# Substitutions in a minibinder against FliL

A phenylalanine on a strand of the *Geovibrio* flagellar protein FliL met two helices of a 92-residue minibinder, forming the landmark of the site studied here. Every structure and effect described came from structure prediction, and binding was never measured.

Target sequence: MKSIRYMIMSLTLFILAFGMIYYTSKFMGRDSDFDSFQETAGKGSFSSVEKSKDSGINTILFRGVKLFTDGSGLAYVCTGDITASSADDESAKMIMKYRYDILNYAPQALSPLKSFTPESLKAAAAETSRLYKEKRKIPSDVEFAFVNWNCVPAQ

Starting binder: SKEELLKEIEELEKLVKEQQKKKPSPTLQEIFELVKELLESVKKAKEKTDESKEEFLEIIDQIWDKLIEEQSVPLMKMLNKVTKKLFKYFDQ

Predicted complex (target, then binder):
């Protein structure tokens, strides 16, 4: 029992040491690079797209999406998250590759809505999935959802 | 076509200038610089690539951040037109 704990502690310190060396080297190289312009220009929250996989299901999170719609006669600014789920690894990889297409498909799917109810948002999510599949030939159906979605009139 | 996209971006640039003249703000100045960056990036692009599309959309996303803060409906409508034209350009 005590020798196993020493092995785990030693292995952990070894991993942390390598992680710190690798991390420091990567930061030093990037700090000498000219990426500061994009950081000072302020990254939009939409640029934060994360992919995770749990129990064989890929989930892609579009965090902090900001959209404008005016197809229903009233202009809205909408904010929230969008998720895309698929058990097919290739489909998830393609959504990640074409992640910025959400700026075309989601507003198109939302634009005819007169109200933003769970039912209408579910329909817009299905239309977003259809647009991705049509335009990018996604091999499997991908389930989209609008999460914590809030739309306010744009005066 | 690339010419149509550039025309829409130039119209956005012109509208930002007009808004800046009416009510100057640091946010409008930032938007103006981002629109100029978008215009120059599109002018310099020689080929339709996924990388160039992502570059342009990243700039557009940054403009949206500032534009929502500014709350200008005419600018939001114009940026929406630019975004639609950009996707049409890359889909051709």
């Amino acid at each position: 029992m005590k020798s196993i704990r020493y092995m785990i502690m030693s292995l952990t310190l070894f991993i942390l040491a390598f992680g710190m060396i690798y991390y420091t080297s990567k930061f030093m190289g990037r700090d000498s690079d000219f990426d500061s312009f994009q950081e000072t220009a302020g990254k939009g929250s939409f640029s934060s797209v994360e992919k995770s996989k749990d129990s064989g299901i890929n989930t892609i999170l579009f965090r902090g999406v900001k959209l404008f719609t005016d197809g229903s006669g009233l202009a809205y600014v909408c904010t929230g998250d969008i998720t895309a789920s698929s058990a097919d690894d290739e489909s998830a990889k393609m959504i990640m590759k074409y992640r910025y297409d959400i700026l075309n498909y989601a507003p198109q799917a939302l634009s005819p809505l007169k109200s933003f109810t769970p039912e209408s948002l579910k329909a817009a999510a299905a239309e977003t999935s259809r647009l991705y599949k049509e335009k990018r030939k996604i091999p499997s159906d991908v389930e989209f959802a609008f999460v914590n979605w809030n739309c306010v009139p744009a005066q | 076509s690339k010419e149509e996209l550039l025309k829409e971006i130039e119209e956005l640039e012109k509208l930002v200038k007009e808004q800046q003249k009416k009510k100057p703000s640091p946010t409008l100045q930032e938007i103006f610089e981002l629109v100029k960056e978008l215009l120059e990036s599109v002018k310099k692009a020689k080929e339709k690539t996924d990388e160039s599309k992502e570059e342009f959309l990243e700039i557009i996303d940054q403009i949206w951040d500032k534009l929502i803060e500014e709350q200008s409906v005419p600018l939001m409508k114009m940026l929406n037109k630019v975004t639609k034209k950009l996707f049409k350009y890359f889909d051709q």

That phenylalanine, target F68, touched binder W64, M76, K77 and N80. The binder's third and fourth helices also met a target helix bearing Y100, D101, L103 and N104. Each step modified the best design so far, called the reference, and was judged against it.

## Step 1: D50E

Binder D50, in helix 3, only grazed target K97 and Y98. With glutamate there, predicted affinity rose, and the variant became the reference. E50 formed a salt bridge with target R136, probably thanks to its longer reach. The binder also shifted, pairing its D61 with target K66 and drawing its I68 off target V77.

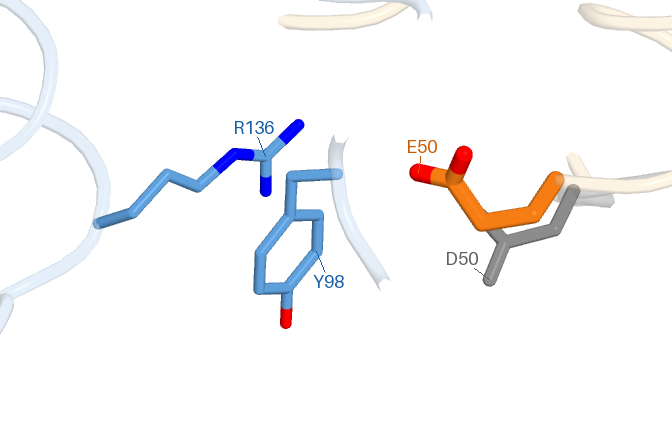
D50E near target Y98 and R136, with the old binder superposed on the new pose (old side chain gray, new orange, target residues blue). These views use one predicted model apiece and draw its polar contacts as dashes; a bond that most other predictions lack is treated as absent in the text.

## Step 2: F87K

Lysine replaced binder F87, which lay in helix 4 against target L103 and N104. Predicted affinity fell sharply, and F87 stayed. The variant could not be placed reliably, perhaps because a flexible, charged chain could not replace the ring's packing.

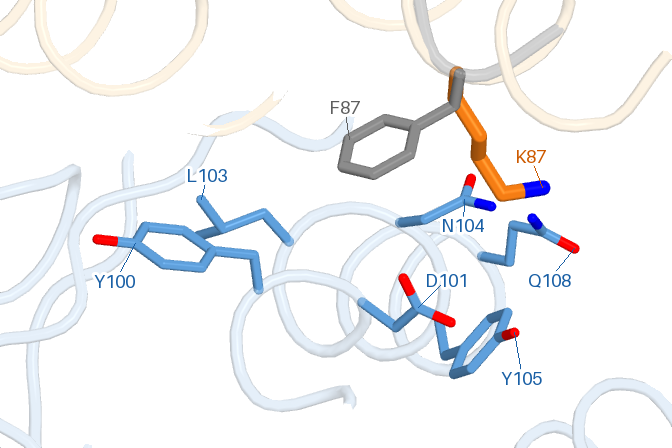
F87K, overlaid on the earlier pose, near target D101, L103 and N104.

## Step 3: F87Q

The same ring beside target L103 and N104 was exchanged for neutral glutamine. This was predicted to be severely damaging and was discarded. Again no dependable binding mode emerged, suggesting that lysine's charge had not been the whole problem.

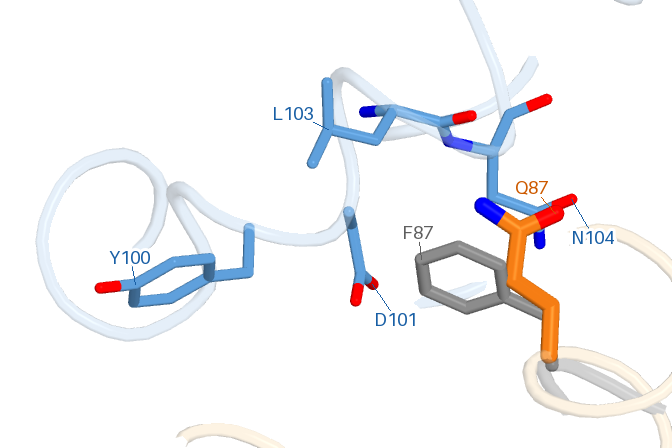
F87Q, overlaid on the earlier pose, near target Y100, D101, L103 and N104.

## Step 4: E54L

Binder E54, in helix 3, rested against target Y100. Leucine brought a steep fall in predicted affinity and was rejected. The complex was too uncertain to interpret, although this position may need a polar or acidic group near target R99.

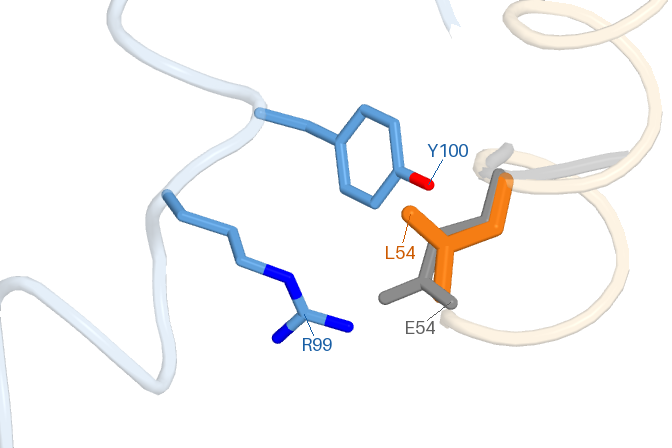
E54L, overlaid on the earlier pose, beside target R99 and Y100.

## Step 5: K53E/K84Q/F87Y

Binder K53 and K84 formed salt bridges with target D101 and D70, respectively, while F87 touched target L103 and N104. K53 also lay near the like charge of target R136. Together the substitutions were predicted to be highly damaging, and the reference stood. No reliable arrangement was found; lost salt bridges or the added hydroxyl could have been responsible.

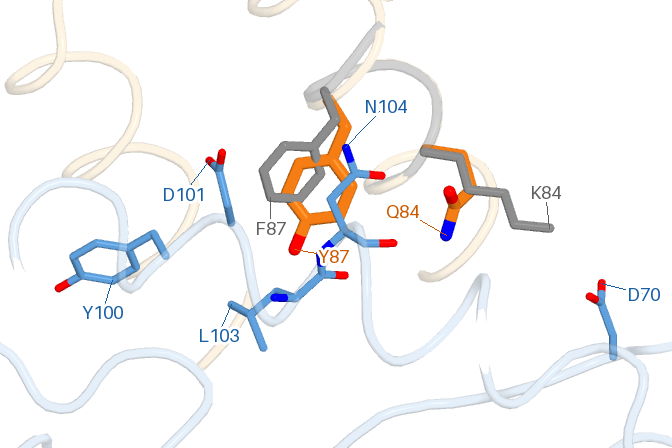
F87Y and K84Q, overlaid on the earlier pose, near target D70, L103 and N104.

## Step 6: W64L/N80Y/D91Y

Binder W64 and N80 both contacted target F68, whereas D91 merely brushed target N104. Predicted affinity fell greatly, and none of the substitutions was kept. The binder's placement became uncertain. Shrinking one neighbor of F68 while enlarging another may have spoiled the fit, but no single substitution could be blamed.

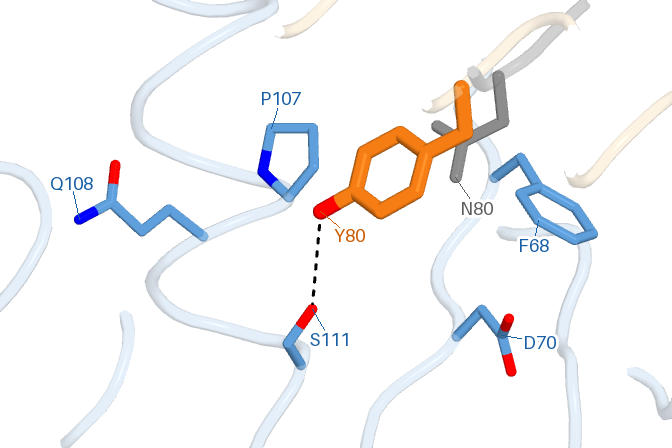
N80Y among target F68, D70, P107, Q108 and S111.

## Step 7: D65G

Glycine replaced binder D65, a helix 3 residue salt-bridged to target K66. The substitution was predicted to be advantageous and was carried forward. G65 lightly touched the target loop from K43 to S45. In the shifted pose, binder D61 gave up target K66, hydrogen-bonded to target S45 and leaned on target Y100, while binder K84 lost its bridge to target D70. Glycine usually destabilizes helices, but removing a side chain here may have let the helix settle against the loop.

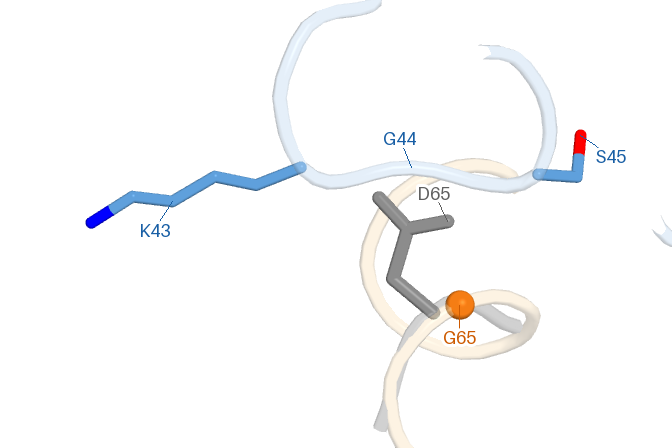
D65G beside target K43, G44 and S45, with the old binder superposed on the new pose.

## Step 8: F87L

Binder F87, now against target D101 and N104, was changed to leucine. Predicted affinity fell far below that of the reference, which was retained. L87 scarcely reached N104, and the binder moved, losing the backbone hydrogen bond from its D61 to target S45 and a salt bridge from its D91 to target K135. Hydrophobicity alone appeared insufficient.

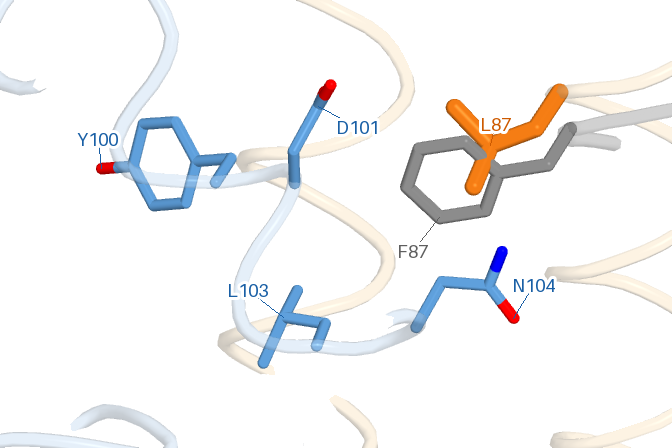
F87L near target Y100, D101, L103 and N104.

## Step 9: E58R

Binder E58, in helix 3, lay against target Y100. Reversing its charge was predicted to be tolerated, without gain, so E58 remained. R58 kept the same contact, which probably relied on the aliphatic stem common to both residues.

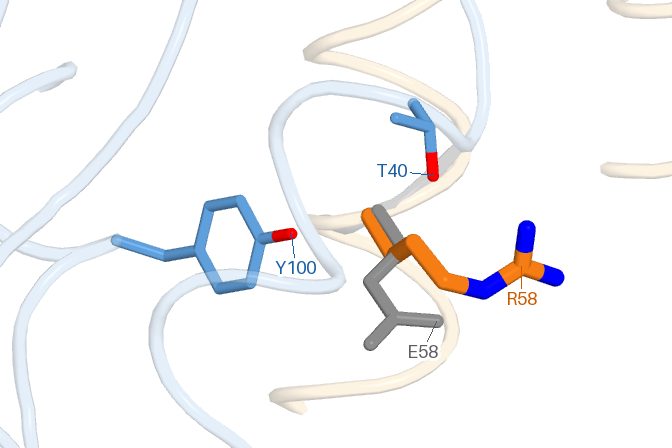
E58R beside target T40 and Y100.

## Step 10: M76F

Binder M76, in helix 4, nestled against target F68 and V77. Phenylalanine was predicted to be strongly damaging and was dropped. F76 kept both partners, and binder V73 gained contact with target A75, so the contacts did not explain the loss. A rigid ring may have fitted less comfortably than flexible methionine.

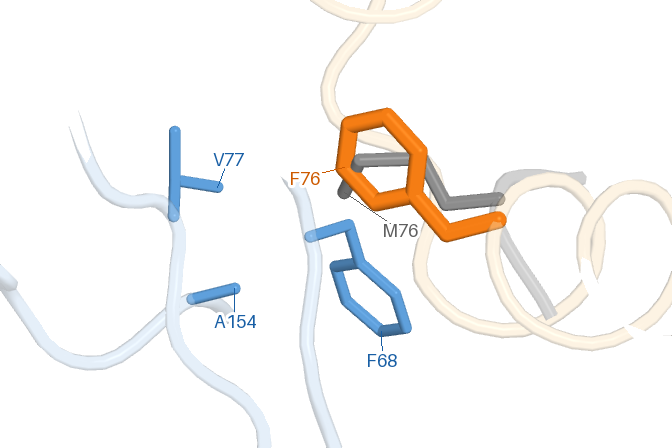
M76F near target F68, V77 and A154.

## Step 11: F87W

Tryptophan enlarged the aromatic side chain of binder F87, beside target D101 and N104. Predicted affinity fell steeply, leaving the reference in place. The contacts offered no clear cause: W87 touched the same residues, and binder D61 gained target L103. The series suggested a preference for phenylalanine's particular size and shape.

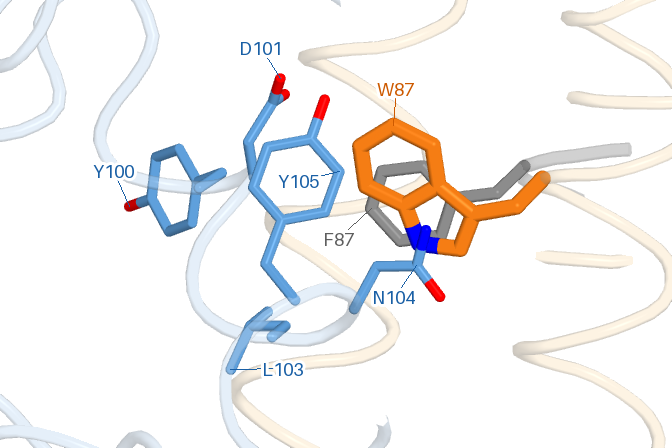
F87W near target D101, L103, N104 and Y105.

## Step 12: K53R

Binder K53, in helix 3, paired with target D101 close to the positive target R136. Predicted affinity rose with arginine, giving a new reference. R53 preserved both relationships, while binder E50 and D91 lost their bridges to target R136 and K135. These contacts left the gain unexplained, although the broad guanidinium group may have engaged D101 better.

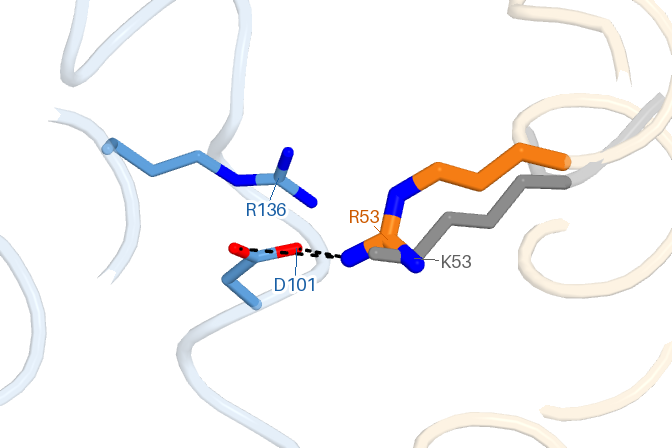
K53R with target D101 and R136.

## Step 13: E37K/K46E/K77R

Binder E37, in helix 2, and K46, in a loop, had no consistent target partners; K77, in helix 4, touched target F68. Predicted affinity was essentially unchanged, and the set was not adopted. K37 and E46 likewise found no partners. R77 kept F68 and added a salt bridge to target D70, whose benefit may have been small or offset by the other substitutions.

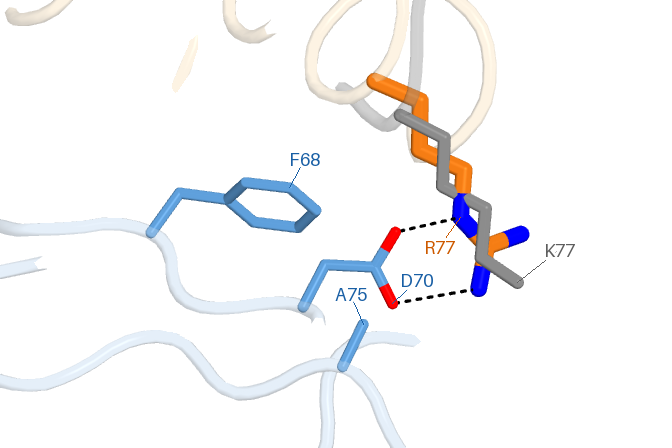
K77R near target F68, D70 and A75.

## Step 14: D61S/K77R/N80Q

Binder D61 hydrogen-bonded to target S45 and touched target G44, Y100 and L103, while binder K77 and N80 bordered target F68. The combination was predicted to be advantageous and became the reference. S61 retained S45 and Y100 and added a hydrogen bond to target E39. R77 bridged to target D70, and both R77 and Q80 contacted F68. Elsewhere, binder R53 reached target Y98, and binder D91 paired with target R136. A neutral hydroxyl plausibly suited acidic E39 better than a carboxylate did, but the contributions were not separated.

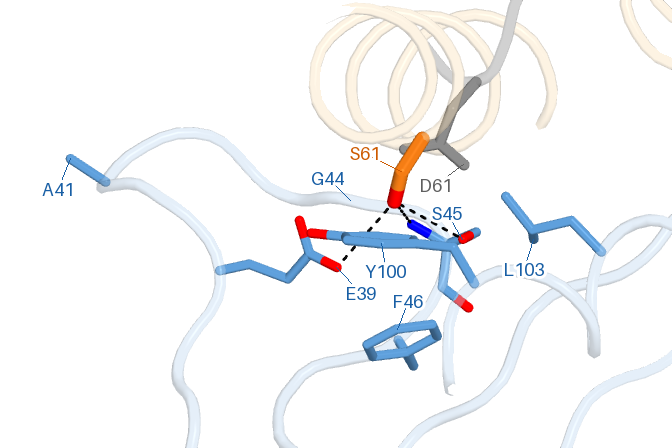
D61S among target E39, G44, S45, Y100 and L103.

## Step 15: L57V/Q62S/T83Y

Binder L57 leaned on target Y100, Q62 skimmed target K43 and G44, and T83 just reached target L103. A large fall in predicted affinity ruled out the combination. V57 still touched Y100, Y83 met target N104, and binder E50 and W64 gained contacts, but binder M76 lost target V77. Valine's weak helix propensity or tyrosine's bulk may have disturbed the fit.

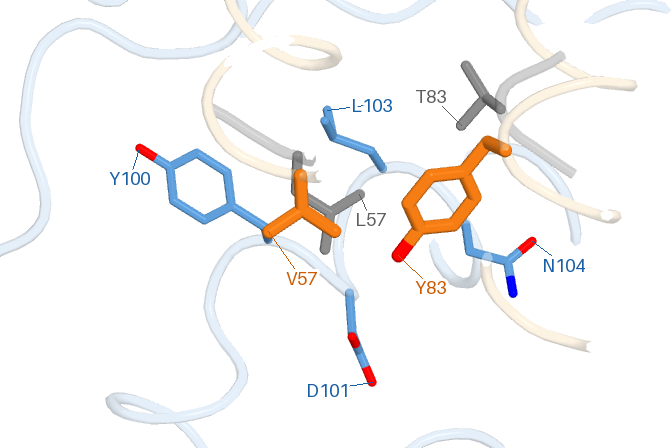
T83Y and L57V near target Y100, D101, L103 and N104.

## The resulting design: D50E/K53R/D61S/D65G/K77R/N80Q

The design from step 14 was the best overall, with a confidently modelled interface and predicted affinity far above that of the starting binder.

Final sequence: SKEELLKEIEELEKLVKEQQKKKPSPTLQEIFELVKELLESVKKAKEKTEESREEFLEIISQIWGKLIEEQSVPLMRMLQKVTKKLFKYFDQ

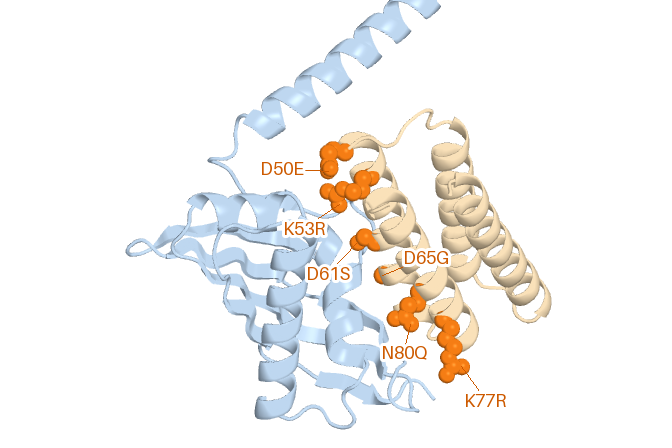
The final complex, with the target pale blue, the binder pale orange and side chains that differ from the start as orange spheres.

## What FliL wants from a binder

The predictions favored a binder that surrounded target F68 with W64, flexible M76, R77 and Q80, and rested L57 on target Y100. Binder position 87 needed phenylalanine: lysine, glutamine, leucine and tryptophan each sharply lowered predicted affinity.

Around this packing, the favored design paired binder R53, E54, R77 and D91 with target D101, R99, D70 and R136, respectively. Glutamate was preferred at binder position 50, although its salt bridge did not persist. Beside the target loop, the predictions favored small residues: G65 and, as part of a combination, S61.

They argued against replacing binder F87, putting phenylalanine at position 76 or leucine at position 54, and assuming that an added contact meant a better design.